# Substitutions in a minibinder against a Tateyamaria DUF5333 protein

The target is a DUF5333 domain-containing protein from Tateyamaria.

Target sequence: MRAMTMTMALILSLSAGAISAKPHLRDVPEVDGTLLAVGIADEIRKNCPAISARMVKALGVVRAVGARARALGYSDAEIDAYRKSDTEKARLRAQRDAYLAEAGATPGASDGYCRLGREEIEKGGQVGALLRMN

Starting minibinder: MIFDAEELKEMMKNLIEEDLENADPEELKRKMRLNFDIDADEEGLSDEELVEKARALKEELEQ

The predicted pose of the binder on its target:
């Protein structure tokens, strides 16, 4: 007699519903990646005299990240903890610095920052959308 | 700061204050246009009106 072992697979599908716990905001690309892009743009504008950051647009983008996190189901407390976390800020600074270093933008050498800034503007991605040539 | 609207507003206020304190009128026009989308020439602002608008933006950011 074959036990109805196939019925046990239906029980496992109920367990899959419990796996739907939302990730930490650091693992939500449209939130974390947007803040990283703002950080990269800020570092480029600080280190390249020929490039400015679009500050009003950047503020709008940062505000929209909060609104998007709420729309994804994160509480105000979760959002506040993430954005105020020294640990998350340090992690994002390290990611920013790694991105810049891989692109040849090093402290004290504005040529690398300006080249990267022009490339980002030409590419039209998240970083470039926050920048403009003077 | 990189990651928080309040920290970004603080950076924007500091940039405006630096521009106001280092007041070459042509450089103020350029910086306000490039950073904050305030184009004194297009809006027909005098130098003094631009300063007033920059201060008003700084006040708005202070909330």
């Amino acid at each position: 007699m074959r036990a109805m072992t196939m019925t046990m697979a239906l029980i496992l599908s109920l367990s899959a519903g419990a796996i739907s716990a939302k990730p930490h905001l650091r693992d939500v690309p449209e939130v974390d990646g947007t803040l990283l892009a703002v950080g990269i743009a800020d570092e480029i504008r600080k280190n390249c005299p020929a490039i400015s950051a679009r500050m009003v647009k950047a503020l709008g983008v940062v505000r929209a990240v909060g609104a998007r996190a709420r729309a994804l189901g994160y509480s105000d407390a979760e959002i506040d903890a993430y954005r105020k976390s020294d640990t998350e800020k340090a992690r994002l600074r390290a990611q920013r610095d790694a991105y810049l270093a891989e692109a040849g933008a090093t402290p004290g050498a504005s040529d690398g920052y300006c080249r990267l800034g022009r490339e980002e503007i030409e590419k039209g991605g998240q970083v470039g959308a926050l920048l403009r040539m003077n | 700061m990189i990651f928080d609207a309040e920290e970004l507003k603080e950076m924007m206020k500091n940039l405006i204050e630096e521009d106001l304190e280092n007041a070459d009128p042509e450089e103020l026009k350029r910086k306000m246009r490039l950073n904050f989308d305030i184009d004194a020439d297009e809006e027909g602002l005098s130098d003094e009106e631009l300063v007033e608008k920059a201060r008003a933006l700084k006040e708005e950011l202070e909330q």

Every structure and binding effect described here is predicted by computation, not measured.

## The N-terminal loop and the first helix

Trial 1 makes I2F and R30P, which together are predicted to impair binding. In the binder's N-terminal loop, Ile2 rests against target Gly39, while the larger Phe2 meets target Val38 and Asp42 instead. Pro30 gives up Arg30's faint contact with target Asn134 and puts a residue that cannot donate a backbone hydrogen bond into the second helix, possibly straining it. The starting design remains the incumbent, the best so far and the basis for the next trial.

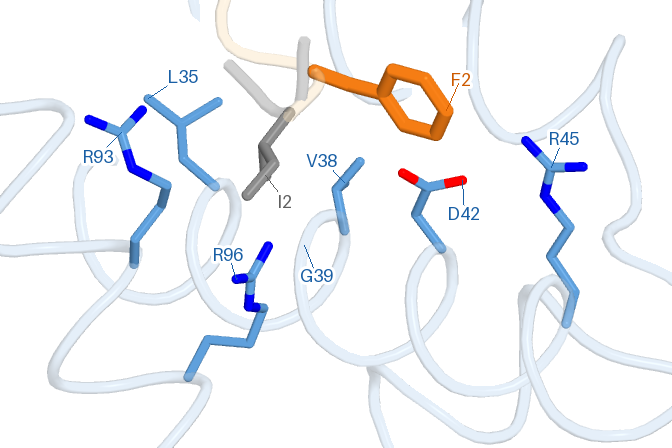
I2F, with the old side chain in gray, the new one in orange and target residues, including Val38, Gly39 and Asp42, in blue. Each close-up shows one of several predicted models, with close polar atoms joined by dashes; the text follows the consensus of the predictions, so the two can differ.

Trial 2 combines L8I, M11L and N35L, and the modelled interaction gets weaker. In the first helix, Ile8 keeps Leu8's contacts with target Ala58, Leu59 and Val62, and Leu11 stays against target Met55. In the second, position 35 still touches Met55 and hydrogen-bonds to it backbone to backbone, a bond that needs no particular side chain. Binder Met1 even gains target Arg96, so the contacts do not explain the decline.

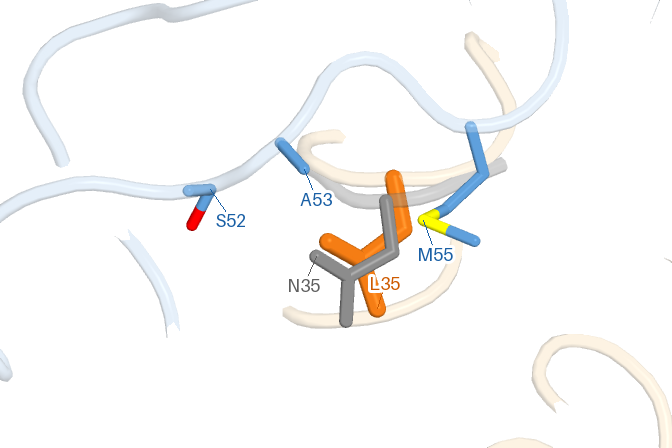
N35L beside target Ser52, Ala53 and Met55.

In trial 3, D4S, L8I and S46T are predicted to improve binding. Ser4 stays against target Arg83 but lacks Asp4's salt bridge, so that charge pair appears dispensable. Ile8 keeps the same hydrophobic partners, and loop position 46 has no stable target contact with either residue. Meanwhile, binder Ile2 gains target Val38, and Phe3 adds target Tyr82 and Glu88. A better seated N-terminal loop may be the reason, though no single substitution can take the credit. All three enter the incumbent.

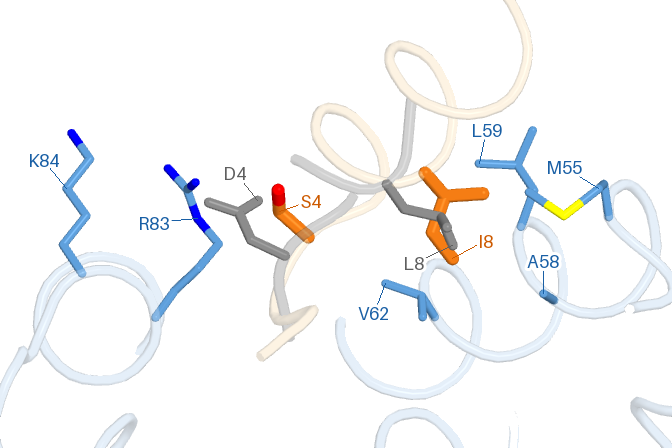
L8I and D4S with target Ala58, Leu59, Val62 and Arg83.

Trial 4 introduces M11F and D37E, and the modelled interaction becomes much weaker. Phe11 retains target Met55 and reaches Arg45. In the loop after the second helix, Asp37 forms salt bridges with target Arg54 and Arg132, but the longer Glu37 keeps only Arg54. Binder Ile2 and Phe3 also lose contacts. The ring may shift the binder, or the acid may need aspartate's shorter reach.

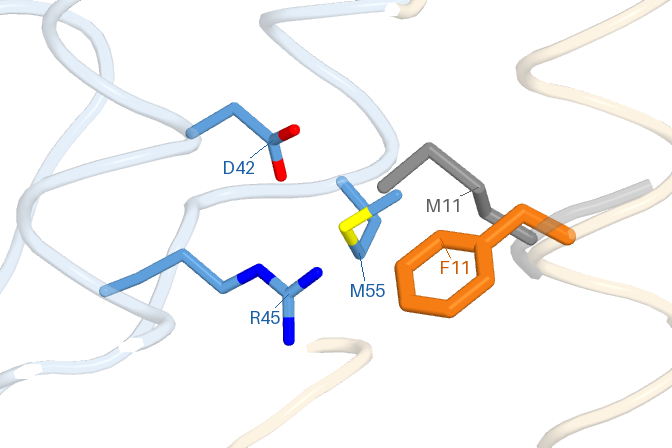
M11F near target Asp42, Arg45 and Met55.

With M1G and F3E, trial 5 is predicted to impair binding severely. Met1 lies against target Gly39, Leu92 and Arg93, whereas Gly1 only grazes Gly39 and Arg96. Phe3 fills a broad site formed by target Leu35, Tyr82, Arg83, Glu88, Lys89 and Leu92. Glu3 keeps only Lys89, forming a salt bridge with it. An exposed ion pair probably cannot replace so much nonpolar burial.

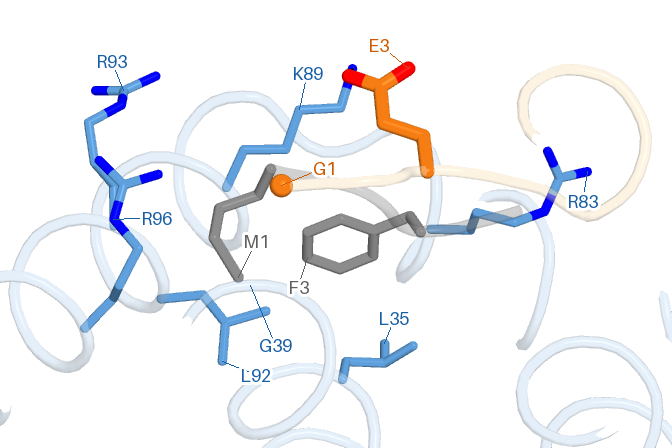
F3E and M1G among target Leu35, Gly39, Lys89 and Leu92.

## The second helix and the hydrophobic patches

Trial 6 changes the second helix with L34D, N35Q and F36V, leaving a far weaker modelled interaction. Asp34 trades Leu34's contact with target Asn134 for a salt bridge to Arg132. Gln35 preserves the backbone bond to target Met55 and adds Ser52. Val36 still touches target Val56 but, unlike Phe36, misses Met55. At the N-terminus, Phe3 loses target Tyr82, Arg83 and Glu88. Again, a new salt bridge seems a poor exchange for hydrophobic cover.

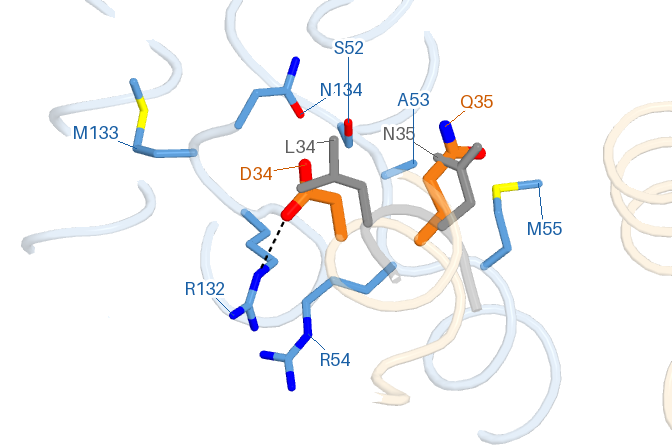
L34D and N35Q near target Ser52, Met55, Arg132 and Asn134.

Trial 7 pairs F3Y with M11I and is predicted to improve binding. Tyr3 keeps target Leu35 and Leu92 but leaves the rest of Phe3's site, and Ile11 touches target Met55 as Met11 does. Binder Ile2 loses target Val38, and Phe36 loses Val56, so the contacts offer no clear explanation. Isoleucine is less flexible than methionine and might cost less to hold in place. Both substitutions are carried forward.

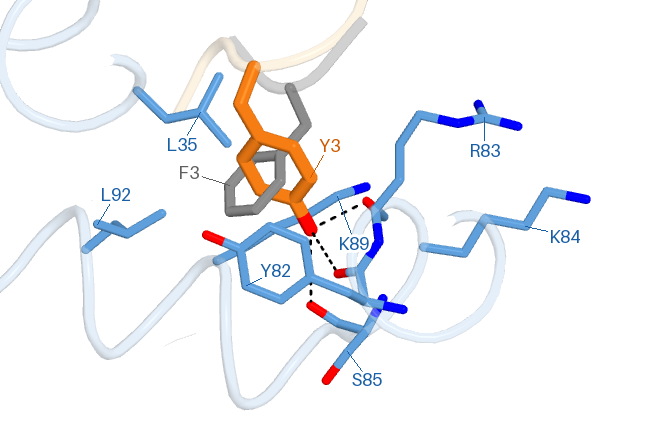
F3Y with target Leu35, Tyr82, Arg83 and Leu92.

M1E, I8L and F36T make up trial 8, which is predicted to impair binding greatly. The complex can no longer be modelled reliably, so the new contacts are unknown. In the incumbent, Met1 meets target Gly39, Leu92 and Arg93, Ile8 covers Ala58, Leu59 and Val62, and Phe36 touches Met55. Making two separate nonpolar anchors polar is a plausible cause.

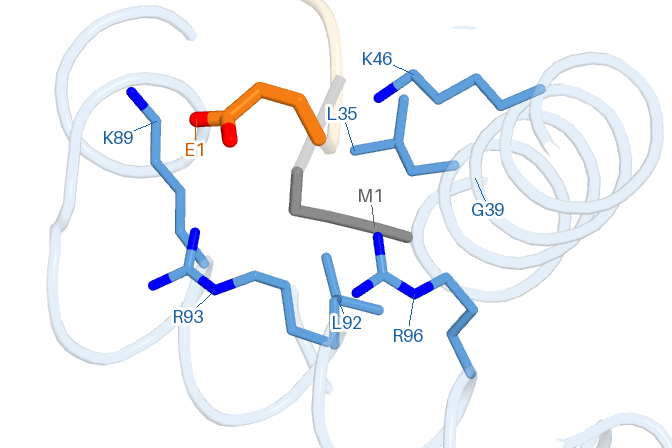
M1E with target Gly39, Leu92, Arg93 and Arg96.

In trial 9, A5W and I11Y make the modelled interaction much weaker. On the first helix, Ala5 only brushes the target, while Trp5 presses against Leu59 and Arg63. Tyr11 keeps target Met55 and adds a hydrogen bond to Arg45. However, binder Ile8 loses target Ala58, Leu15 loses Met55, and Phe36 moves from Met55 to Val56. The large rings may wedge the helix away from its hydrophobic seat.

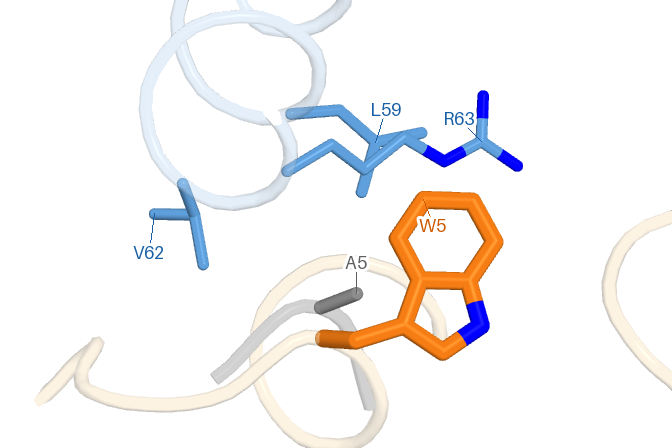
A5W beside target Leu59, Val62 and Arg63.

Trial 10 tests I11A, L34I and F36Y, a set predicted to impair binding. Ala11 is too short to retain more than slight contact with target Met55. Ile34 keeps target Arg132 and exchanges Asn134 for Ser52, while Tyr36 touches both Met55 and Val56. Binder Asn35 gains contact with Met55 and a backbone bond to Val56, but Met12 loses target Leu59 and Asp37 loses its salt bridge to Arg132. These losses apparently outweigh the gains.

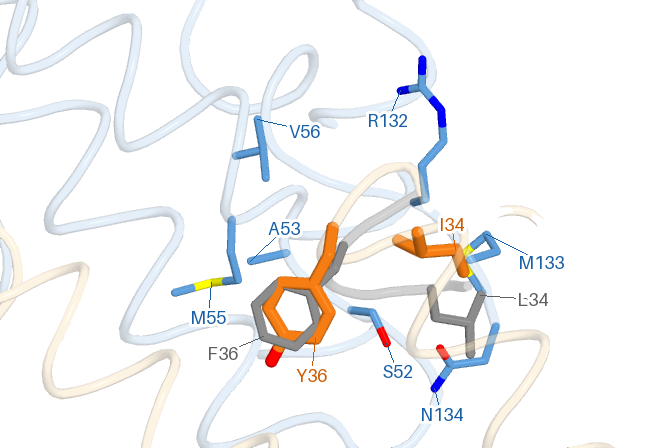
L34I and F36Y near target Ser52, Met55, Val56 and Arg132.

The modelled interaction weakens sharply in trial 11, with M1G, I8L and M12F. No dependable binding arrangement emerges. Glycine removes the side chain that reaches target Leu92 and Arg93, and phenylalanine puts a rigid ring where flexible Met12 fits against target Met55, Val56 and Leu59. Either could be responsible, and the return to Leu8 cannot be judged separately.

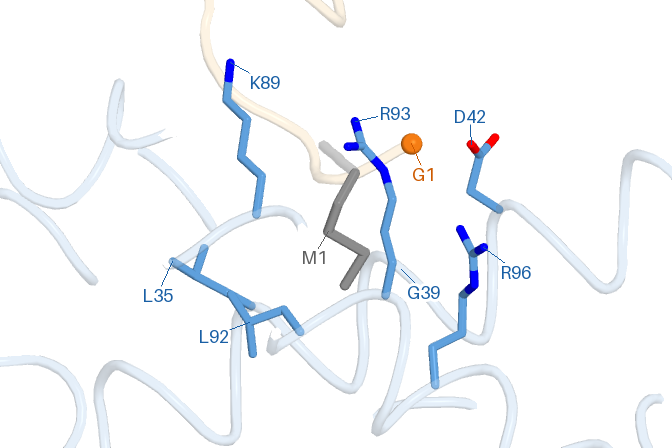
M1G with target Gly39, Leu92, Arg93 and Arg96.

Trial 12 applies I8L, I11M and R33L and is predicted to impair binding substantially. Leu8 and Met11, both starting residues, touch the same target residues as the isoleucines they replace. In the second helix, Leu33 makes a backbone hydrogen bond with target Arg132, which Arg33 only skims, and Phe36 regains target Val56. Nothing here explains the drop, although a fit that depends on isoleucine's shape, or on Arg33, is possible.

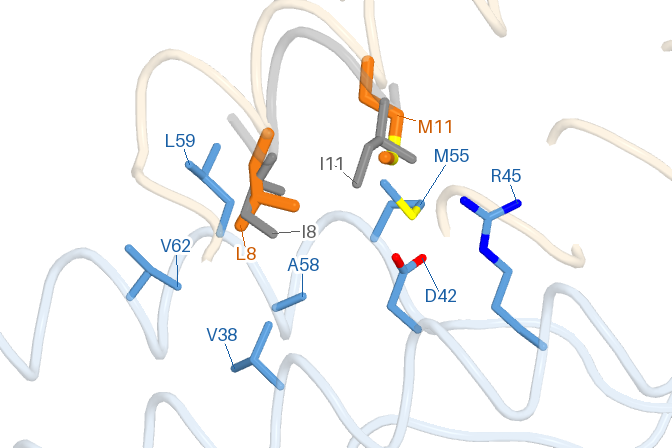
I8L and I11M facing target Met55, Ala58, Leu59 and Val62.

## Charged residues around the interface

Trial 13 brings in R33K and D37I, and the modelled interaction gets far weaker. The binder's placement becomes too uncertain to assign contacts. Lys33 conserves the charge at a position that hardly meets the target, whereas Ile37 removes the acid paired with target Arg132. That lost salt bridge is the likelier cause.

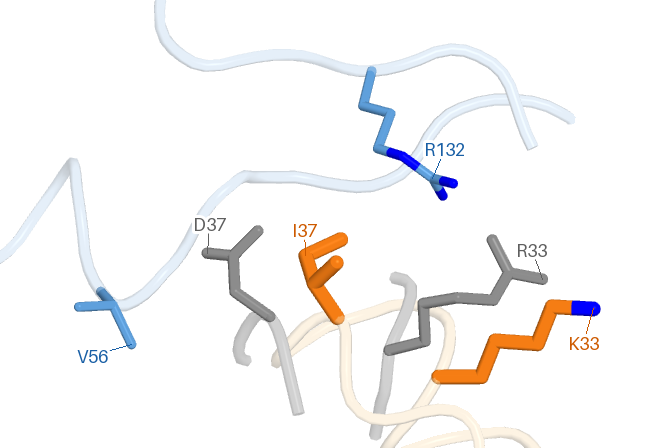
D37I and R33K near target Val56 and Arg132.

In trial 14, I11E and R30M are predicted to impair binding. Glu11 still touches target Met55 and forms a salt bridge with Arg45, while Met30 loses Arg30's marginal contact with target Asn134. The cost of drawing a carboxylate out of water beside Met55 may exceed what the new pairing returns.

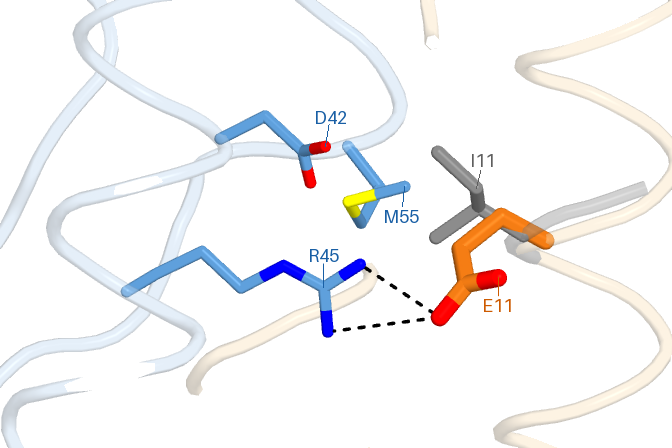
I11E beside target Asp42, Arg45 and Met55.

Trial 15 combines E7D and D37F, making the modelled interaction much weaker. Position 7, in the first helix, has no persistent target contact before or after. Phe37 leans against target Arg54 but cannot replace Asp37's salt bridge to Arg132, and Phe36's renewed contact with target Val56 evidently does not compensate.

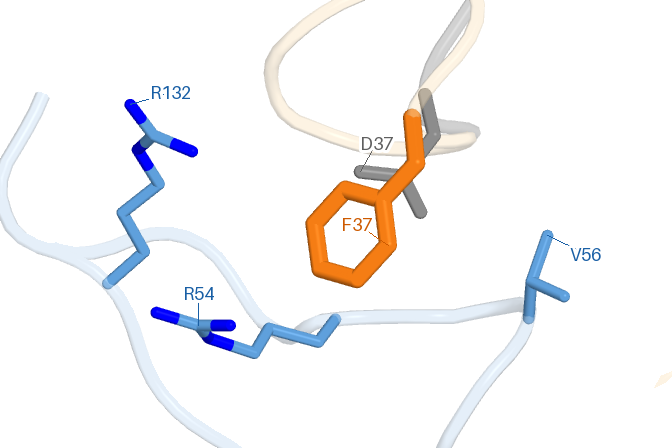
D37F with target Arg54, Val56 and Arg132.

Trial 16 pairs E7D with D19A and is predicted to improve binding. Neither first-helix position holds a stable target contact, so any effect is probably indirect. Binder Met1 gains a backbone hydrogen bond with target Lys89, Ile2 gains target Leu35, and Asn35 hydrogen-bonds to the backbone of target Ala53. Since E7D is tolerated here, D37F is the stronger suspect in the previous trial. Both substitutions join the incumbent.

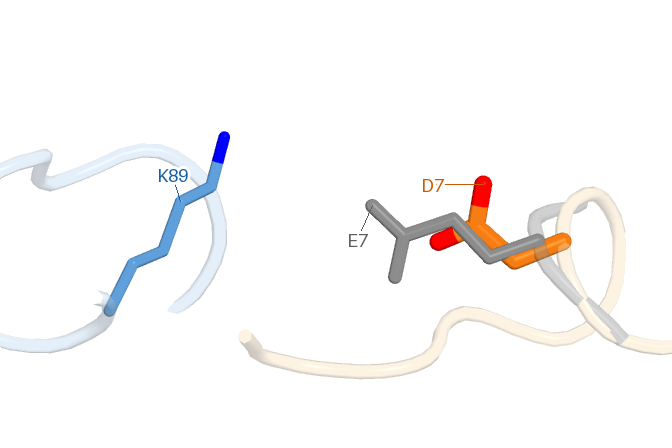
E7D with target Lys89.

## What the target wants from a binder

The best design carries F3Y, D4S, E7D, L8I, M11I, D19A and S46T, and is predicted to bind much more strongly than the starting design, with a confidently modelled interface.

Final sequence: MIYSAEDIKEIMKNLIEEALENADPEELKRKMRLNFDIDADEEGLTDEELVEKARALKEELEQ

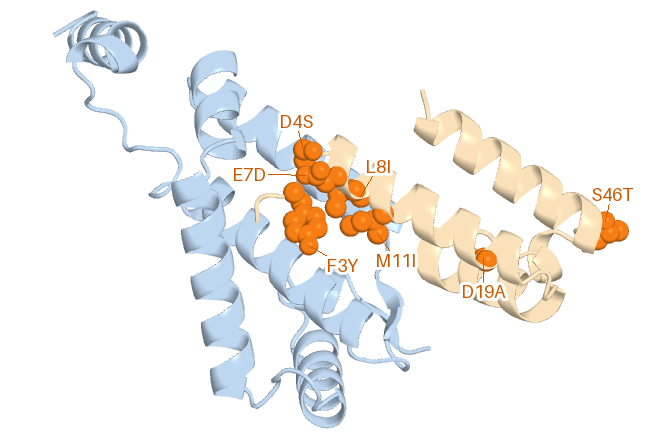
The final complex, with the target in pale blue, the binder in pale orange and side chains that differ from the start as orange spheres.

The predictions favor large nonpolar or aromatic side chains at the binder's N-terminus. Met1 reaches target Leu36, Gly39, Leu92, Arg93 and Arg96. In the final model, Ile2 occupies the site around target Leu35, Tyr82 and Leu92 that position 3 fills earlier, while Tyr3 lies by Val38 and Gly39 and hydrogen-bonds to Asp42. The loop's exact placement therefore deserves caution.

Along the first helix, they favor medium-sized hydrophobic residues: Ile8 against target Ala58, Leu59 and Val62, with Ile11, Met12 and Leu15 around target Met55. Phe36 adds to that cover from the second helix, Asn35 supplies hydrogen bonds to the target backbone, and Leu34 rests against target Arg132 and Asn134. Position 37 appears to need aspartate for the salt bridge to Arg132, since even the design with glutamate fares much worse.

Because substitutions are always tested in groups, these preferences are inferences. The predictions argue against glycine or glutamate at position 1, extra bulk at 5, 11 or 12, shrinking 11 or 36, replacing Asp37, and trading hydrophobic contact for a salt bridge at 3, 11 or 34.